Engineer: The site on this gamma-glutamylcyclotransferase family protein, from Alcanivoracaceae, mixes aromatic and aliphatic side chains with charged ones, across helices and loops. How does a nanobody cover the greasy parts while keeping the polar groups satisfied?

The target is MAFHRVFVYGTLLAGEANHHWLRGAPCLGAWRTPACYRLFSLGAYPVLVPGGRYAVEGEMYRVDEAGLALLDRLEDYPVDYLRRQLRTPFGPAWVYYQKQPPQGGRLLPHGNWRRVRARPTVGEPQ

The starting nanobody, numbered sequentially rather than by an antibody scheme, is EVQLVESGGGLVQPGGSLRLSCAASGGTSDSKLNGWFRQAPGKEREFVAAIFADGSLAAYADSVKGRFTISADNSKNTAYLQMNSLKPEDTAVYYCAKIYNIRNADWGQGTLVTVSS

Analyst: Every structure and change in binding described here is computed, not measured. Initially, the binder's L33, F37, F47, A50 and I99 gather around the target's W21. Binder F52 lies against target A69, L70 and R73, and binder K32 forms a salt bridge with target D76. Each step is compared with the reference, meaning the best design so far.

Engineer: What does R103H do in the binder's CDR3?

Analyst: It is predicted to improve binding, and it joins the reference. Arginine and histidine both rest against the target's Y45, so the contacts leave the gain unexplained. A compact ring may simply suit that tyrosine better than a long, charged chain.

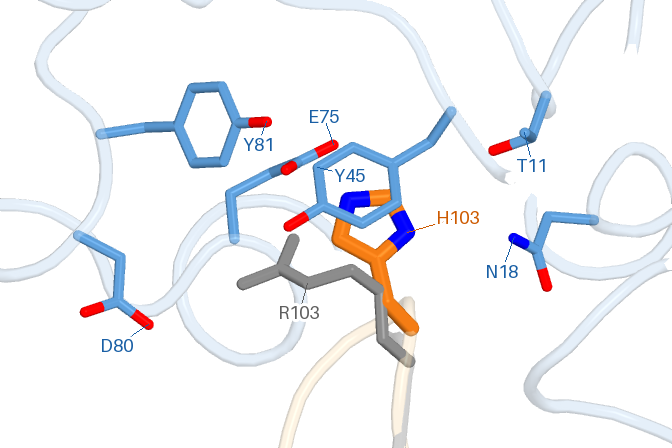
Binder R103H near target N18, Y45 and E75, with the old side chain gray, the new one orange and target residues blue. These views use one predicted model apiece and draw its polar contacts as dashes; the text goes by what most predictions agree on, which may be fewer bonds.

Engineer: What about A53Y and S56A in CDR2, with I102V in CDR3?

Analyst: The modelled interaction gets much weaker, so the reference stays. The variant has no reliable docked arrangement. Binder A53 and S56 only graze target R73 in the reference, whereas I102 touches target L12, N18, L74 and E75, with backbone hydrogen bonds to N18 and L74. Shortening it could loosen that fit, but the three substitutions cannot be separated.

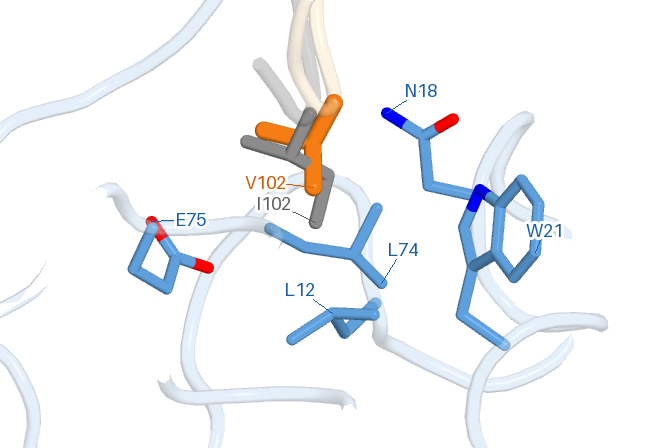
Binder I102V among target L12, N18, W21, L74 and E75.

Engineer: And A59V in CDR2?

Analyst: This is predicted to stabilize the complex and is carried forward. Alanine touches the target's R23, while valine also reaches its L70, plausibly burying more nonpolar surface. Elsewhere, binder D54 gains a salt bridge with target R73, and binder F47 loses touch with target H20.

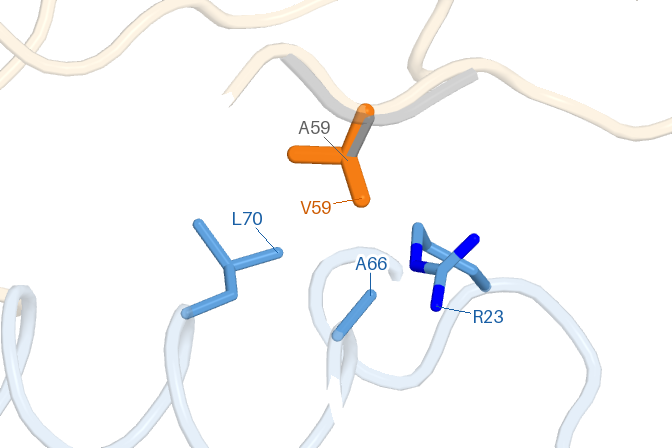
Binder A59V beside target R23, A66 and L70.

Engineer: How does I102Y fare in CDR3?

Analyst: The modelled interaction gets weaker, and isoleucine stays. Tyrosine keeps the same target neighbours, adds W21 and hydrogen-bonds to E75, but the backbone hydrogen bonds to N18 and L74 disappear. In this pose, accommodating the ring seems to cost more than its new contacts return.

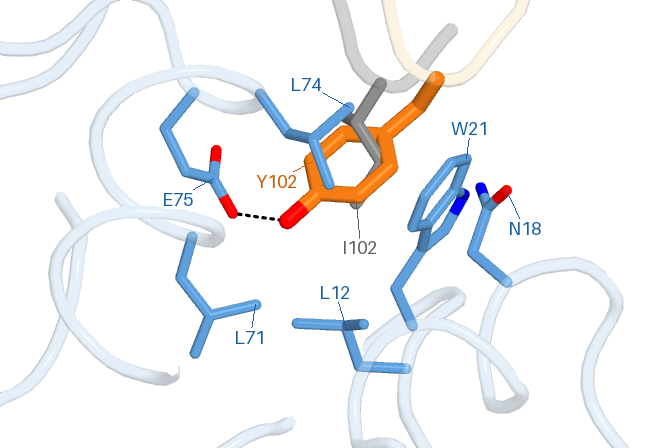
Binder I102Y among target N18, W21, L74 and E75.

Engineer: Take K32W in CDR1, with N101W and H103S in CDR3.

Analyst: They are predicted to impair binding severely, and none is kept. Binder W32 still touches target R73 but lacks the lysine's backbone hydrogen bond to it and its salt bridge to D76. Binder W101 now lies against that aspartate without offering a countercharge, and S103 hardly reaches target Y45. Binder L33 and F52 also lose contacts. Any of these changes could contribute.

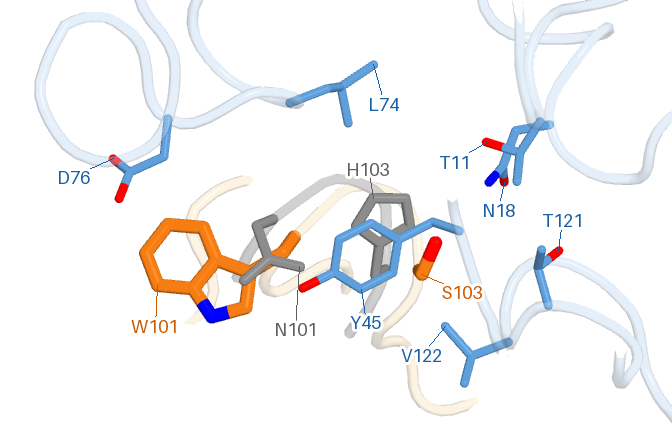
Binder H103S and N101W near target N18, Y45, L74 and D76.

Engineer: What happens with F52N in CDR2, plus N101R and I102Y in CDR3?

Analyst: The modelled interaction gets stronger, and all three enter the reference. The nanobody shifts on the target. Its N52 keeps contact with R73 but gives up the phenylalanine's contacts with A69 and L70, while its F47 and A50 move onto L70. Binder R101 only brushes target D80. Binder Y102 leaves the isoleucine's niche for target Y45.

A substitution that is unfavorable alone thus belongs to a favorable set, perhaps because the new pose gives the ring a different partner. No single member can take the credit.

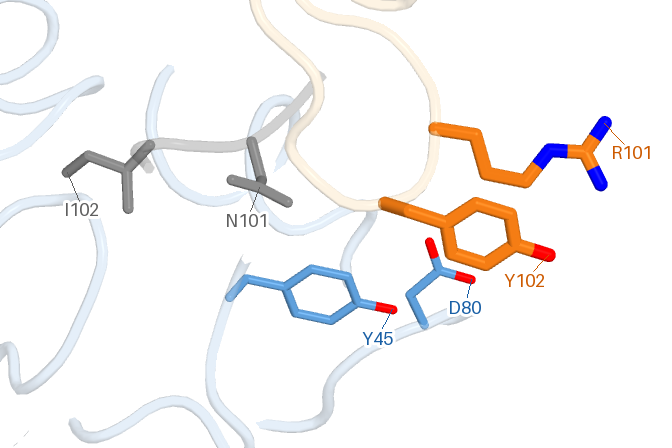
Binder I102Y and N101R near target Y45 and D80, with the old binder laid onto the new pose.

Engineer: Then A50N in CDR2 and D106Q in CDR3?

Analyst: That pair is predicted to destabilize the complex greatly and is dropped. No dependable pose emerges. In the reference, binder A50 sits against target L70, while D106 just skims target V122. A larger, polar amide beside the leucine is a plausible problem, though it is not tested alone.

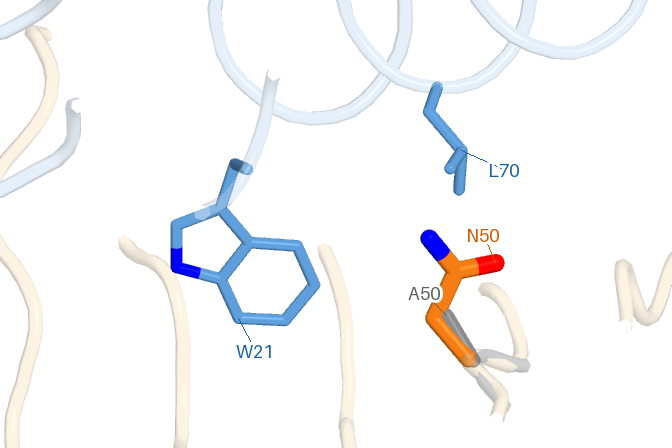
Binder A50N near target W21 and L70, with the variant laid onto the earlier design's pose.

Engineer: What does G55D bring to CDR2?

Analyst: A much weaker modelled interaction, so glycine remains. The glycine has no consistent target contact, and aspartate gains a salt bridge with target R73. However, binder L33 loses R73, A50 loses target L70, and R45 loses target P125. Glycine allows backbone angles that other residues resist, so replacing it may distort the loop by more than an ion pair can repay.

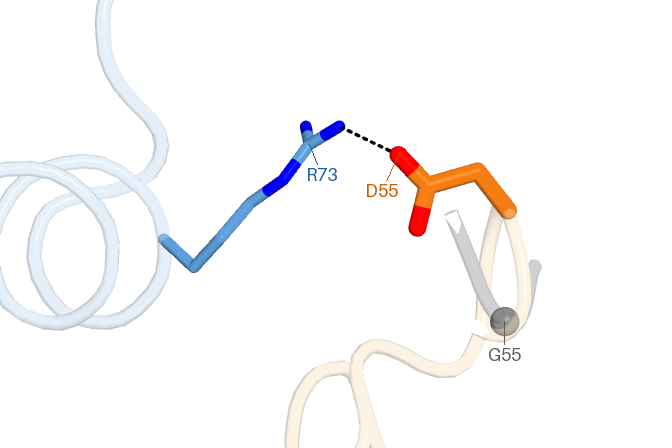
Binder G55D beside target R73.

Engineer: How about I99V and A105L, both in CDR3?

Analyst: Together they are predicted to improve binding, and the reference takes both. Binder V99 keeps the isoleucine's contact with target W21 but lets go of L74. Where alanine scarcely reaches target N18 and V122, leucine settles against A17. Binder L33 loses target R73 and L74, so the new nonpolar contact may offset those losses, although neither substitution is isolated here.

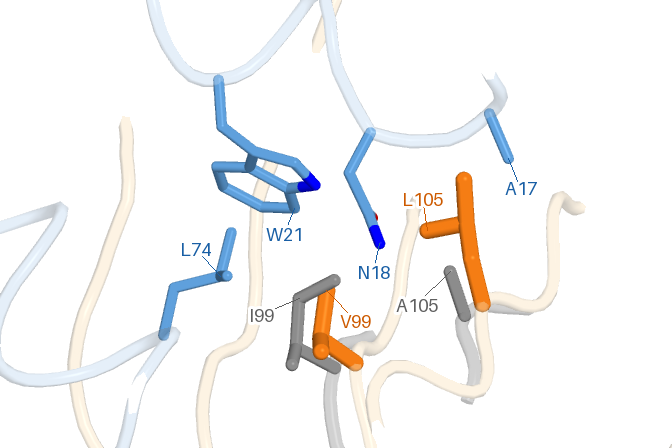
Binder I99V and A105L near target A17, N18, W21 and L74.

Engineer: Consider L57Y in CDR2, with Y102D and H103K in CDR3.

Analyst: Predicted binding is impaired, and the reference holds. Binder Y57 retains target A69 and L70, adds R73 and hydrogen-bonds to the backbone of A66. Binder D102 largely abandons target Y45. Binder K103 keeps target Y45 and Y81 and trades histidine's hydrogen bond with E75 for a salt bridge, but loses the backbone hydrogen bond to N18. Binder K32 also loses its salt bridge with target D76. The new polar contacts apparently do not make up for what goes.

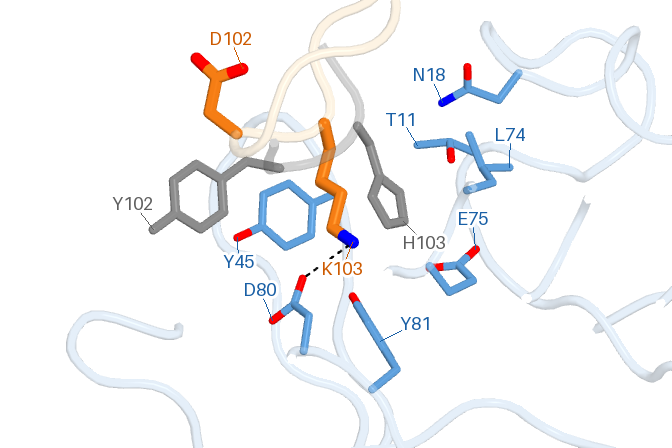
Binder H103K and Y102D near target N18, Y45, E75 and Y81.

Engineer: And R101K in CDR3?

Analyst: The modelled interaction is essentially unchanged, and arginine stays. It only skirts the target's D80, and lysine finds no lasting partner, though binder L33 regains target L74. Exchanging one positive side chain for another at the rim seems to matter little.

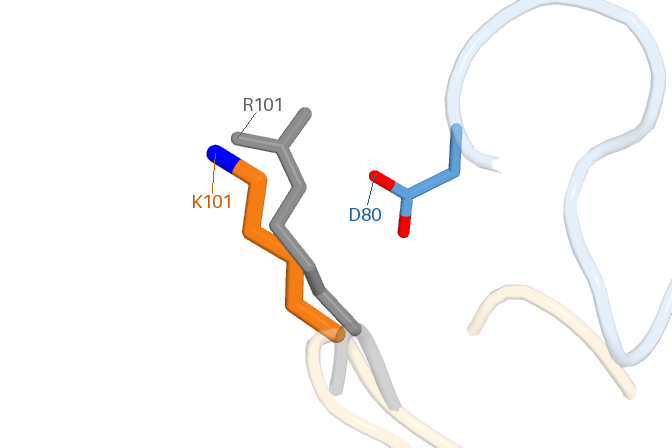
Binder R101K near target D80.

Engineer: What is the effect of L57A in CDR2?

Analyst: It is predicted to destabilize the complex sharply, so leucine is retained. Leucine covers the target's A69 and L70, which alanine fails to reach. Binder V59 loses target A66, and K32 exchanges its D76 salt bridge for a hydrogen bond to the backbone of target L74. The leucine probably both buries nonpolar surface and steadies the surrounding interface.

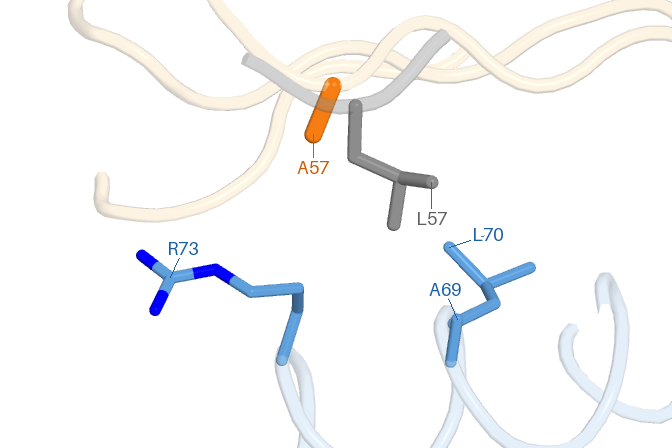
Binder L57A near target A69, L70 and R73.

Engineer: What about L105V in CDR3?

Analyst: With valine the modelled interaction gets weaker, and it is not adopted. It loses the target's A17 and only grazes N18. Despite some gains elsewhere, binder H103 loses its backbone hydrogen bond to N18, L57 loses target L70, and W107 loses target H20. This suggests that leucine's reach matters.

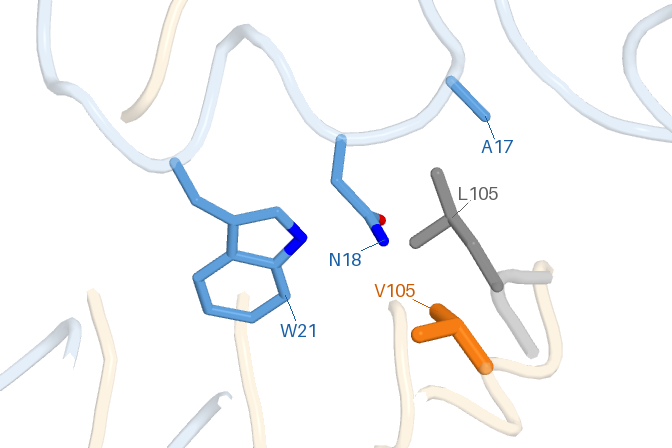
Binder L105V near target A17, N18 and W21.

Engineer: And L57I in CDR2?

Analyst: The substitution is predicted to impair binding, leaving the reference as it is. Isoleucine touches the target's R73 instead of A69 and L70. It matches leucine in size but branches closer to the backbone, so shape appears to count alongside hydrophobicity.

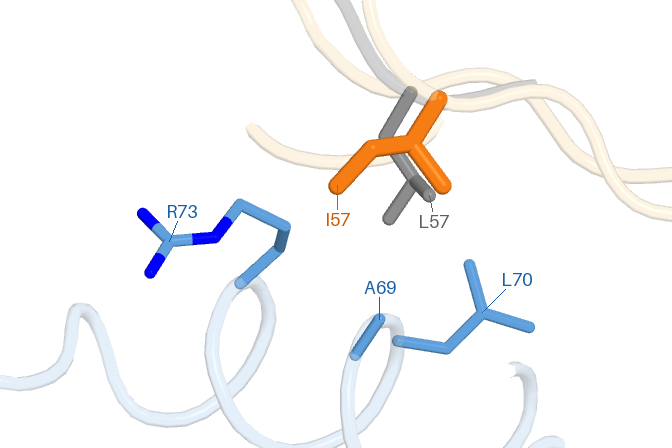
Binder L57I near target A69, L70 and R73.

Engineer: What comes of L33K in CDR1, L57F in CDR2 and A97R in CDR3?

Analyst: The modelled interaction becomes far weaker, and all are discarded. There is no trustworthy pose to inspect. In the reference, binder L33 touches target W21 and L70, A97 lies at the edge of W21, and L57 covers A69 and L70. Bringing positive charges to this nonpolar patch could be costly, and phenylalanine might fit poorly, but their shares are unknown.

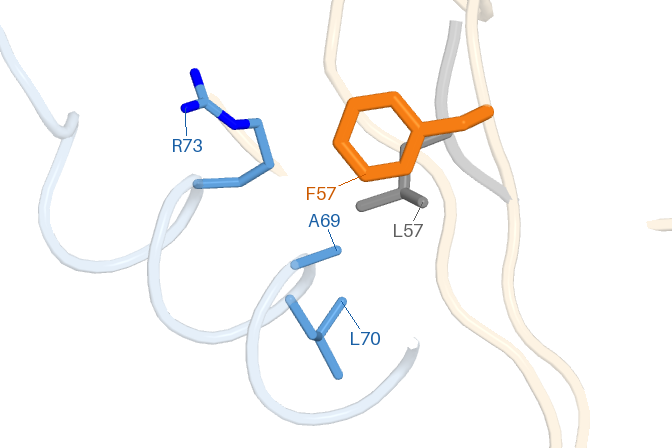
Binder L57F near target A69, L70 and R73, with the variant laid onto the earlier design's pose.

Engineer: How do V59K in CDR2 and L105Y in CDR3 fare?

Analyst: They are predicted to destabilize the complex heavily, and the reference stands. Again the docking is uncertain. Binder V59 nestles among target R23, A66 and L70, where lysine would bring a like charge near the arginine. Tyrosine may also be too bulky where binder L105 meets target A17. Either could be responsible.

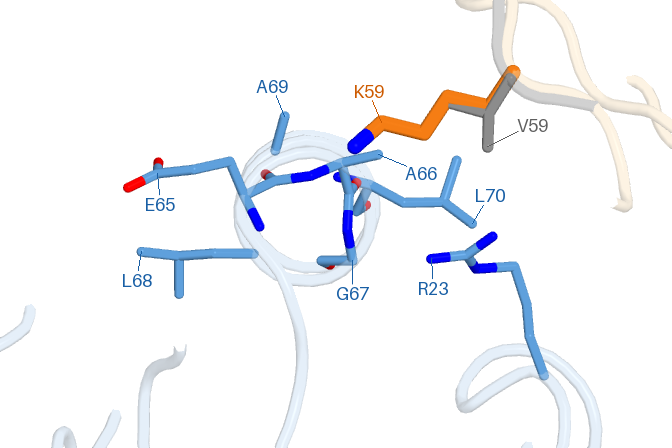
Binder V59K near target R23, A66 and L70, with the variant laid onto the earlier design's pose.

Engineer: Which design is best overall?

Analyst: The one carrying F52N, A59V, I99V, N101R, I102Y, R103H and A105L. It is predicted to bind far better than the start, with a confidently modelled interface.

Its sequence is EVQLVESGGGLVQPGGSLRLSCAASGGTSDSKLNGWFRQAPGKEREFVAAINADGSLAVYADSVKGRFTISADNSKNTAYLQMNSLKPEDTAVYYCAKVYRYHNLDWGQGTLVTVSS

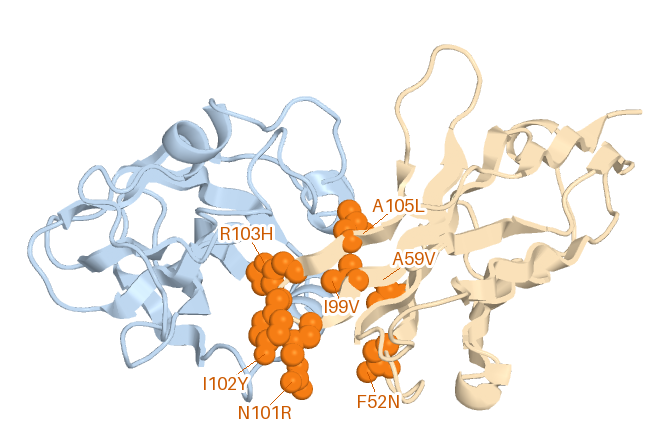
The final complex, with the target pale blue, the binder pale orange and side chains that differ from the start as orange spheres.

Engineer: So what does this target want from a binder?

Analyst: The predictions favor well-fitted nonpolar side chains over the target's W21, A66, A69 and L70, supplied by binder L33, F37, F47, L57, V59 and V99. Leucine is preferred at binder 57 and at 105, where it reaches target A17. Around that core, the favored design sets the rings of Y102 and H103 against target Y45, hydrogen-bonds H103 to target N18 and E75, and pairs K32 with target D76. Binder 101 accepts either arginine or lysine.

The predictions argue against shortening either of those leucines or replacing binder G55 with aspartate, and, less directly, against charged or polar side chains at binder 33, 50 and 59. They disfavor adding a salt bridge or hydrogen bond at the expense of the existing fit.